# Redesigning a minibinder for an anti-sigma F factor, edit by edit

The target was the anti-sigma F factor from Thermomonosporaceae, and the binder was an 80-residue minibinder.

Target sequence: MDMNFSLAVPGEAPTIPLVRRVVGDVLRGLGAGEDCVGDLLIALSEACTNAVQHGRGDYEVAGLVDGDSCHLRIMDWGRGASEASLTSDRGDLAESGRGIRIMRALVDEVTIDPATDRGTIVHLRKRLTWRDGAVIRRLDRRLTHSAG

Starting binder sequence: DEKKELAKFFLKMFLKLAKELAEFLEDHIKKMKKKKGDDDDDFNISVKARKSGNFHLAYLTLKSKDGEELTIKLRLDLSL

Co-folded model of the target and the binder:
């Protein structure tokens, strides 16, 4: 059983807390434990900040919860600056190296694809822990169980 | 009966998320009005929603007199 979701929002700083709240509520609603959700949301915030700072227009967060893990993709559209040009052009605080280190410390897998259709896709994967009685665990047991 | 439980859970989640998006838009408007010192109340939020089985889609658009437009797209899909 797979849960897919996506949220597309304007590339403006105020939408970052909204994205966190929506993704957090999906994961908590499924019964994910607070520690893993907290770590994933911090990593998500870093990826969204990068999308707002170097993307143009909207960005999209797409999620998939498959059995034990959450997969997030954060995609910005437009002519985002390459990672190599971060500090050379403008005197702002866009330190993507620090954000990437934070993401890698908090989730199981981080992948960045800078060539997808002129945008950037950040892929995050984190194994979830589940609270007792989580809906996704109950339904998965009933749907896949064979008492043979 | 498991299908009914799943459908109810999924609908409840979608409604909760849509409410949070609407609350975000209302709060965002109020913060922008405070910064500008403008108390013009001419804001419109439009909602377009579609449902097909376990697929839910919502578009929420805020339009203001200042020409600001903000669109949020939410999609939920559950597959077995």
């Amino acid at each position: 059983m797979d849960m897919n979701f996506s949220l597309a929002v304007p590339g403006e700083a105020p939408t970052i807390p909204l994205v966190r709240r929506v993704v957090g509520d999906v994961l908590r609603g499924l019964g994910a434990g607070e520690d893993c959700v907290g770590d994933l949301l911090i990593a998500l915030s870093e990826a969204c900040t990068n999308a707002v700072q170097h993307g143009r227009g909207d960005y999209e967060v797409a999620g998939l919860v498959d059995g034990d893990s959450c997969h997030l993709r954060i995609m910005d559209w437009g002519r985002g600056a390459s990672e190599a040009s971060l500090t050379s052009d403008r005197g702002d605080l866009a330190e993507s190296g620090r954000g990437i280190r934070i993401m890698r410390a908090l989730v199981d897998e981080v992948t960045i694809d800078p060539a997808t259709d002129r945008g950037t896709i950040v892929h995050l994967r984190k194994r979830l822990t589940w609270r007792d009685g989580a809906v996704i665990r109950r339904l998965d047991r009933r749907l896949t169980h064979s008492a043979g | 009966d498991e299908k009914k439980e799943l459908a109810k859970f999924f609908l409840k989640m979608f409604l909760k998320l849509a409410k949070e998006l609407a609350e975000f838009l209302e709060d965002h408007i109020k913060k922008m009005k405070k910064k500008k010192g403008d108390d013009d109340d001419d804001f419109n939020i439009s909602v377009k929603a579609r449902k097909s089985g376990n697929f839910h889609l919502a578009y929420l658009t805020l339009k203001s007199k200042d020409g600001e437009e903000l669109t949020i797209k939410l999609r939920l899909d559950l597959s077995l």

Every structure and every binding effect described here was computed by a model; none was measured in a laboratory.

## 1. F24D and L74V

The candidate with F24D and L74V was predicted to lose a great deal of affinity for the target, so the starting design remained the best design so far. Phe24, on the binder's first helix, had sat against the target's Pro14, Thr15 and Leu18, while Leu74, on the third strand, had touched the target's Leu7. With both edits in place, the model gave no pose firm enough to read contacts from. A charged Asp probably suited that greasy patch poorly, but the share of harm due to L74V could not be separated.

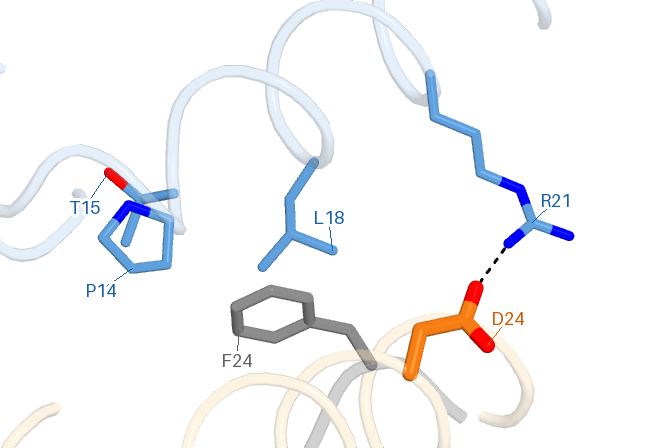
The F24D edit, with the old side chain in gray, the new one in orange and the target's Pro14, Thr15, Leu18 and Arg21 in blue. Each close-up shows one of several predicted models, with close polar atoms joined by dashes; a bond that most other predictions lack is treated as absent in the text.

## 2. L6A

Predicted affinity for L6A: an improvement over the best design so far, which this candidate replaced. Leu6, on the first helix, had rested against the target's Leu139, and the much smaller Ala6 still touched that residue. The contact list therefore did not explain the gain; it showed only that a large side chain was not needed to reach Leu139.

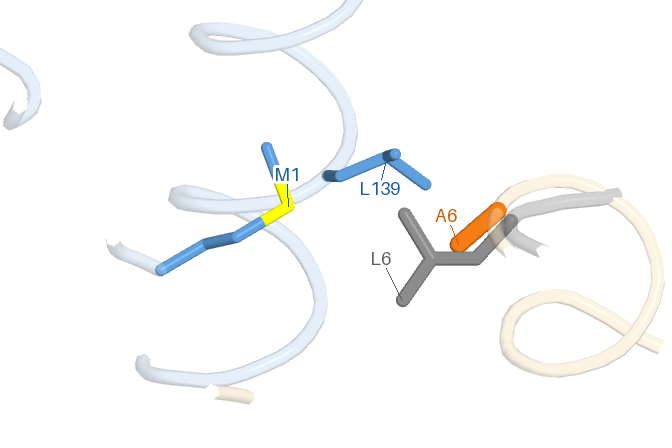
The L6A edit beside the target's Met1 and Leu139.

## 3. E5M and M13Y

Seemingly, the predicted affinity of the E5M and M13Y candidate was far lower than that of the best design so far, which was kept. On the first helix, Glu5 had formed a salt bridge with the target's Arg138, and Met13 had nestled against the target's Met3, Val26 and Gly29. The new pose was too uncertain for its contacts to be trusted. Met5 could not have kept the salt bridge, since it carries no charge, and the bulkier Tyr13 may also have fitted badly. The pair did not show which edit mattered more.

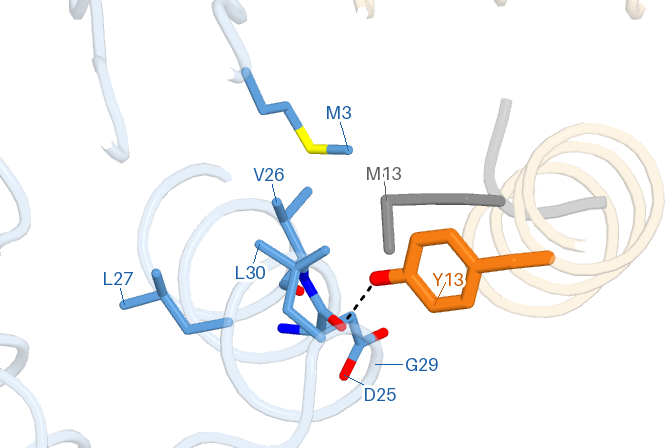
The M13Y edit, with the target's Met3, Asp25, Val26, Leu27, Gly29 and Leu30.

## 4. E20D

On the matter of E20D, predicted binding was about unaffected, and the best design so far stayed in place. Glu20, on the first helix, had made a salt bridge with the target's Arg21 while lying uncomfortably close to another acid, the target's Asp25. The shorter Asp20 still touched Arg21 but lost the salt bridge, and its negative charge remained near Asp25. Elsewhere, binder residues Phe9, Lys16 and Leu17 each gained a contact, while Ala6, Phe10 and Leu21 each lost one. These small exchanges may have roughly cancelled out.

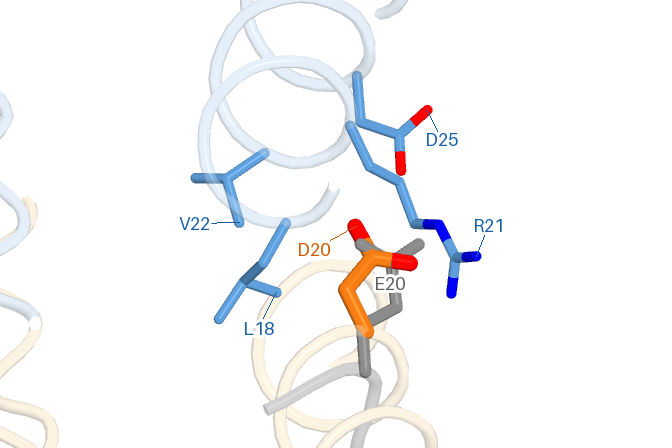
The E20D edit near the target's Leu18, Arg21, Val22 and Asp25.

## 5. M13I and L80Y

The candidate with M13I and L80Y was predicted to lose affinity for the target, and it was not carried forward. Ile13 kept the contacts of Met13 with the target's Met3 and Val26 but no longer reached Gly29. At the binder's end, Tyr80 still touched the target's Met1, as Leu80 had. The missing Gly29 contact may have contributed, since Ile is shorter than Met, but the effect of Tyr80 was not isolated.

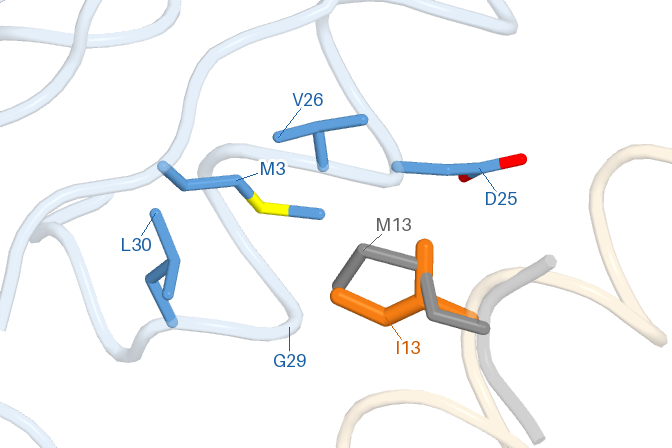
The M13I edit, with the target's Met3, Asp25, Val26, Gly29 and Leu30.

## 6. K73I

Predicted affinity for K73I: an improvement over the best design so far, so this edit joined L6A in the new best. Position 73 lies on the third strand, where the binder's backbone hydrogen-bonded with the backbone of the target's Ala8. That bond survived the edit, as expected of one that does not involve the side chain. Ile73 gained no listed contact of its own, so the contacts left the improvement largely unexplained, although an uncharged side chain may simply have suited this stretch better than Lys.

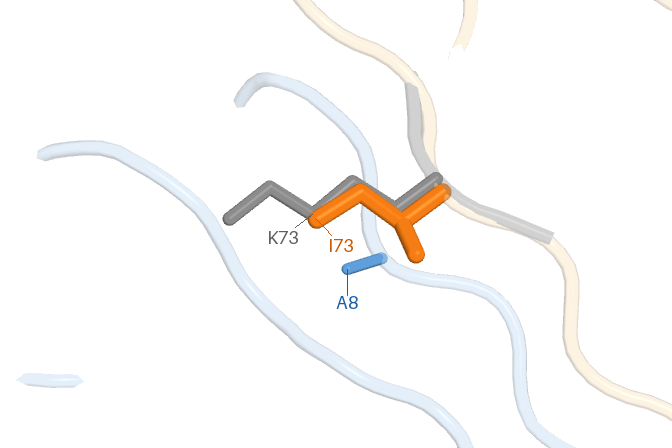
The K73I edit beside the target's Ala8.

## 7. E20D and F24H

Seemingly, the predicted affinity of the E20D and F24H candidate was far lower than that of the best design so far, which was retained. Asp20 lost its contact with the target's Arg21 and stayed near Asp25, a like charge. Phe24 had covered the target's Pro14, Thr15 and Leu18; His24 kept only Leu18, adding contact and a hydrogen bond with Arg21. E20D alone had made little difference in an earlier background, so suspicion fell on F24H. The new hydrogen bond apparently did not repay the lost greasy contact.

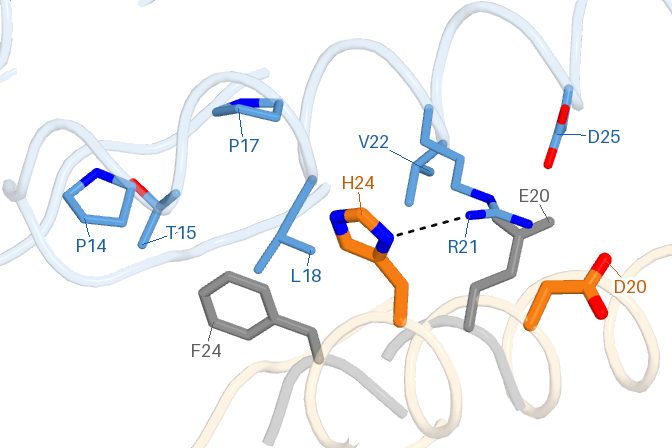
The F24H and E20D edits, with the target's Pro14, Thr15, Pro17, Leu18, Arg21, Val22 and Asp25.

## 8. I72Y

On the matter of I72Y, predicted binding suffered greatly, and the best design so far was unchanged. Ile72, on the third strand, had touched only the target's Val9. The larger Tyr72 touched Val9, Pro10 and Leu18, yet the candidate did much worse. Meanwhile, the binder's Leu21 lost the target's Leu7, and Glu2 lost Arg142. Tyr's extra bulk may have disturbed the surrounding fit, and in this case more contact at one position did not mean better predicted binding.

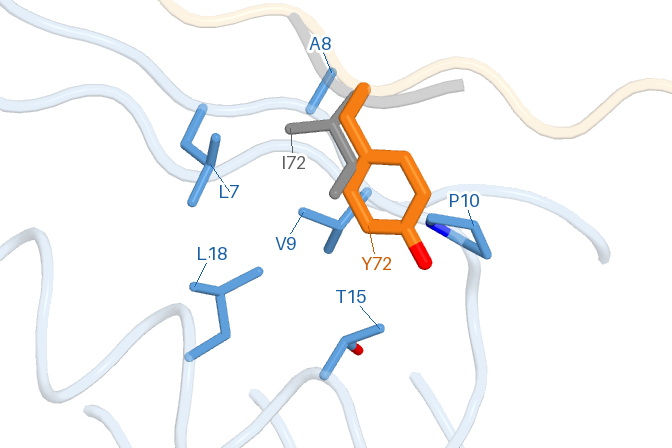
The I72Y edit among the target's Leu7, Ala8, Val9, Pro10, Thr15 and Leu18.

## 9. I72Q and L78N

The candidate with I72Q and L78N was predicted to lose a great deal of affinity for the target, and the design with L6A and K73I stayed on top. Both edits fell on the third strand. Ile72 had met the target's Val9, and Leu78 had met the target's Met1 and Met3. The model did not settle on a reliable arrangement for the new pair. Replacing two greasy side chains with polar amides probably weakened a greasy surface, though neither edit was tested alone.

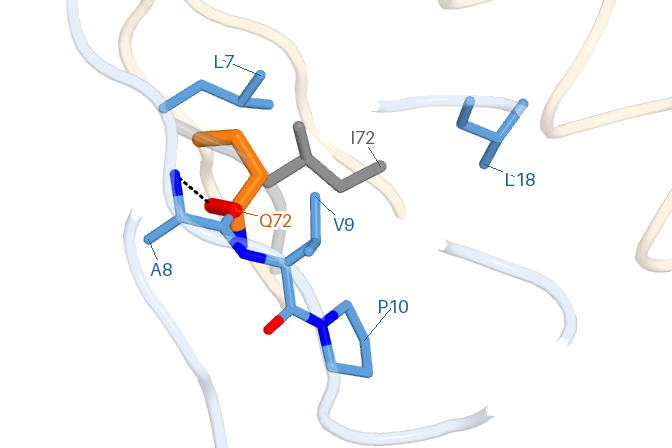
The I72Q edit beside the target's Leu7, Ala8, Val9, Pro10 and Leu18.

## 10. D77E

Predicted affinity for D77E: about no departure from the best design so far, which was kept. Asp77, on the third strand, had joined the target's Asn4 through a hydrogen bond between the two backbones. Glu77 kept the same bond. Because the edit only lengthened an acidic side chain with no listed target contact of its own, the small effect was unsurprising.

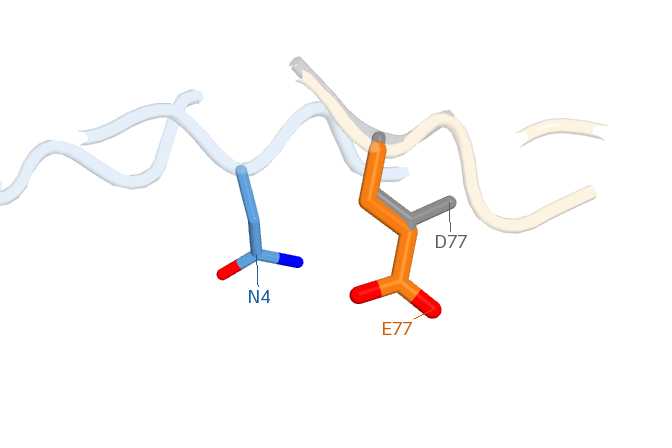
The D77E edit near the target's Asn4.

## 11. L17V and F24Y

Seemingly, the predicted affinity of the L17V and F24Y candidate was far lower than that of the best design so far, which did not change. Leu17, on the first helix, had pressed against the target's Val22, and Phe24 had covered Pro14, Thr15 and Leu18. No dependable pose emerged for the edited pair. Tyr is close to Phe in shape but adds a polar hydroxyl, which may have been unwelcome there; Val17 was also smaller than Leu. The blame could not be divided.

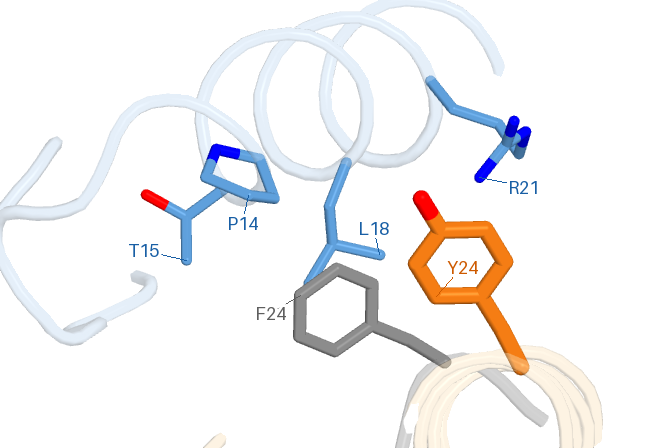
The F24Y edit laid onto the earlier design's pose, with the target's Pro14, Thr15, Leu18 and Arg21.

## 12. L80V

On the matter of L80V, predicted binding was about unaffected, and the best design so far remained. Leu80, at the binder's loose end, had touched the target's Met1 and Leu143. The smaller Val80 only grazed them, and the neighboring Ser79 lost its side contact with the target's Asp2. That so little changed suggested that the Leu80 contacts contributed modestly.

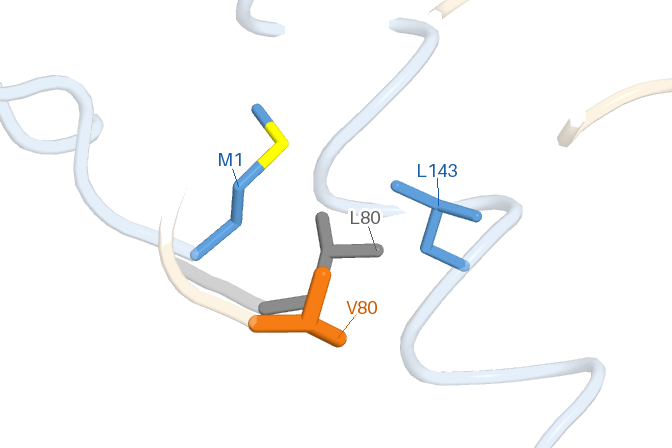
The L80V edit beside the target's Met1 and Leu143.

## 13. S79G and L80Y

The candidate with S79G and L80Y was predicted to lose a great deal of affinity for the target, and it was set aside. On the third strand, Gly79 kept the backbone-to-backbone hydrogen bond of Ser79 with the target's Asp2 but lost the other contact with that residue. Tyr80 held no lasting contact with the target, whereas Leu80 had met Met1 and Leu143. Tyr may have been too bulky for this end, but the lost contacts seemed too few to explain so large a drop.

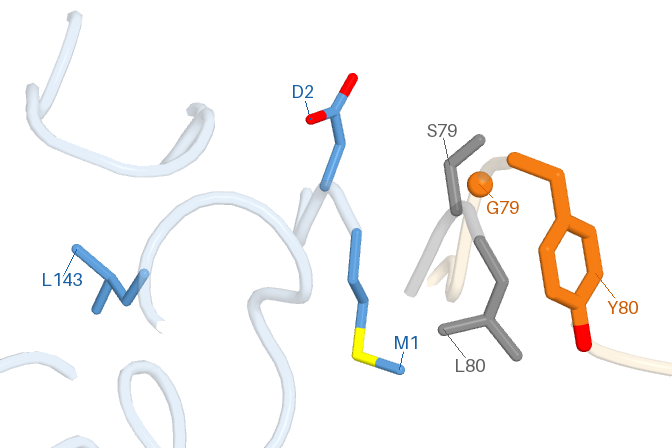
The S79G and L80Y edits, with the target's Met1, Asp2 and Leu143.

## 14. L21F and R75S

Predicted affinity for L21F and R75S: a decline from the best design so far, which was retained. Phe21, on the first helix, kept Leu21's contacts with the target's Leu7 and Leu18 and added Val22. On the third strand, Arg75 had hydrogen-bonded with the target's Ser6; Ser75 instead paired through its backbone with Asn4. The whole pose shifted, and the binder lost its backbone bond with Ala8 and Ile72's contact with Val9. The disturbed strand pairing may explain the decline, but not which edit caused it.

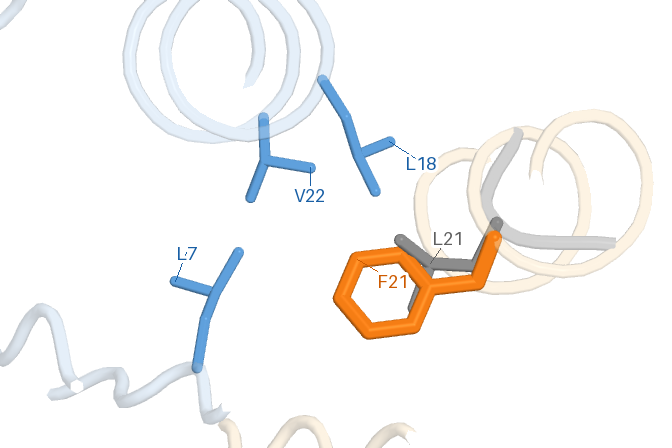
The L21F edit against the target's Leu7, Leu18 and Val22.

## 15. L70V and L74R

Seemingly, the predicted affinity of the L70V and L74R candidate was far lower than that of the best design so far, which stood. On the third strand, Leu70 had touched the target's Pro10, and Leu74 had touched Leu7. The modelled complex became too uncertain to interpret. A charged Arg facing the greasy Leu7 was a plausible cause, though the smaller Val70 may have added to the harm.

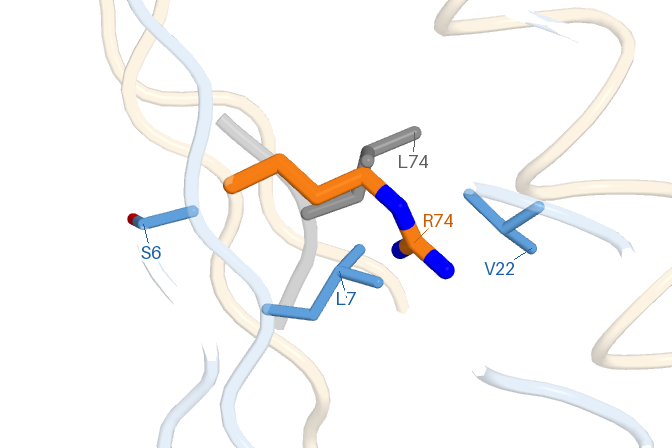
The L74R edit near the target's Ser6, Leu7 and Val22.

## 16. F10V and E20Q

On the matter of F10V and E20Q, predicted binding improved, and the candidate became the best design so far. Both edits were on the first helix. Phe10 had touched the target's Met3, which the smaller Val10 hardly reached. Glu20 had met Arg21 while crowding the like-charged Asp25; Gln20 kept the Arg21 contact and formed a hydrogen bond to Asp25. Removing the clash of charges probably helped, whereas E20D had left it in place, but the contribution of F10V remained unknown.

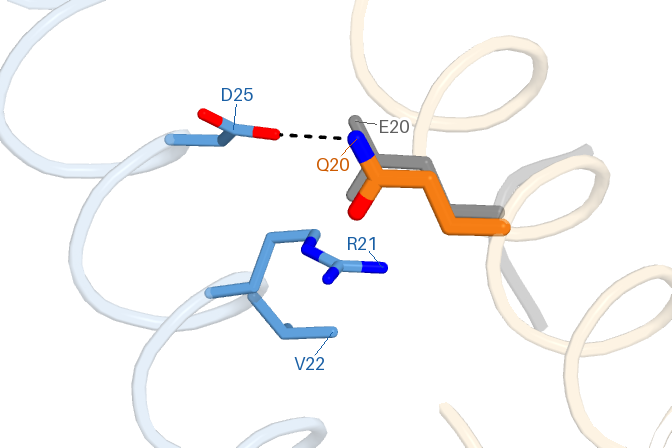
The E20Q edit beside the target's Arg21, Val22 and Asp25.

## 17. L74G and S79Q

The candidate with L74G and S79Q was predicted to lose a great deal of affinity for the target, and the previous best was kept. Leu74 had touched the target's Leu7, and Ser79 had shared a backbone-to-backbone hydrogen bond with Asp2. The model offered no trustworthy pose for the edited strand. Gly74 had no side chain with which to cover Leu7, a likely loss, but the part played by Gln79 was not isolated.

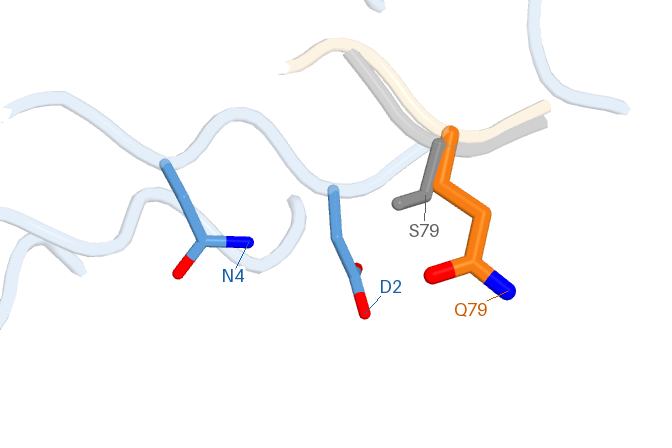
The S79Q edit near the target's Asp2 and Asn4.

## The best design overall

The best design overall carried L6A, K73I, F10V and E20Q, and its predicted affinity was far higher than that of the starting design.

Final binder sequence: DEKKEAAKFVLKMFLKLAKQLAEFLEDHIKKMKKKKGDDDDDFNISVKARKSGNFHLAYLTLKSKDGEELTIILRLDLSL

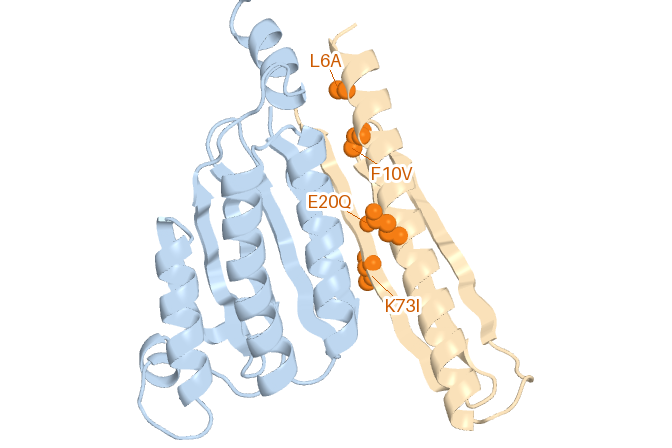
The whole final complex, with the target in pale blue, the binder in pale orange and the side chains that differ from the start shown as orange spheres.

## What this target wants from a binder

The predictions favor a greasy face on the binder's first helix. Phe24 is the clearest case: Asp, His and Tyr all accompanied large predicted losses, though always beside another edit. Met13 and Leu17 also seem worth keeping, with the same doubt. Glu5 offers a salt bridge to the target's Arg138, while position 6 needs only a small Ala. At position 20, an uncharged Gln looks preferable to an acid near the target's Asp25, although its gain came together with F10V.

On the third strand, the predictions favor backbone pairing with the target's Asp2, Asn4, Ser6 and Ala8, and greasy side chains at 70, 72, 74 and 78. Ile72 has the firmest support, since Tyr alone did great harm there. Val, Arg and Gly at 74 all failed, but only in pairs. Ile suits position 73, and position 77 tolerates either acid. At the end, Val80 is tolerated, while Tyr80 appeared only in losing pairs.

What to avoid, then, is polarity or charge set against the target's greasy patches, acids crowding Asp25, and extra bulk judged only by the contacts it adds.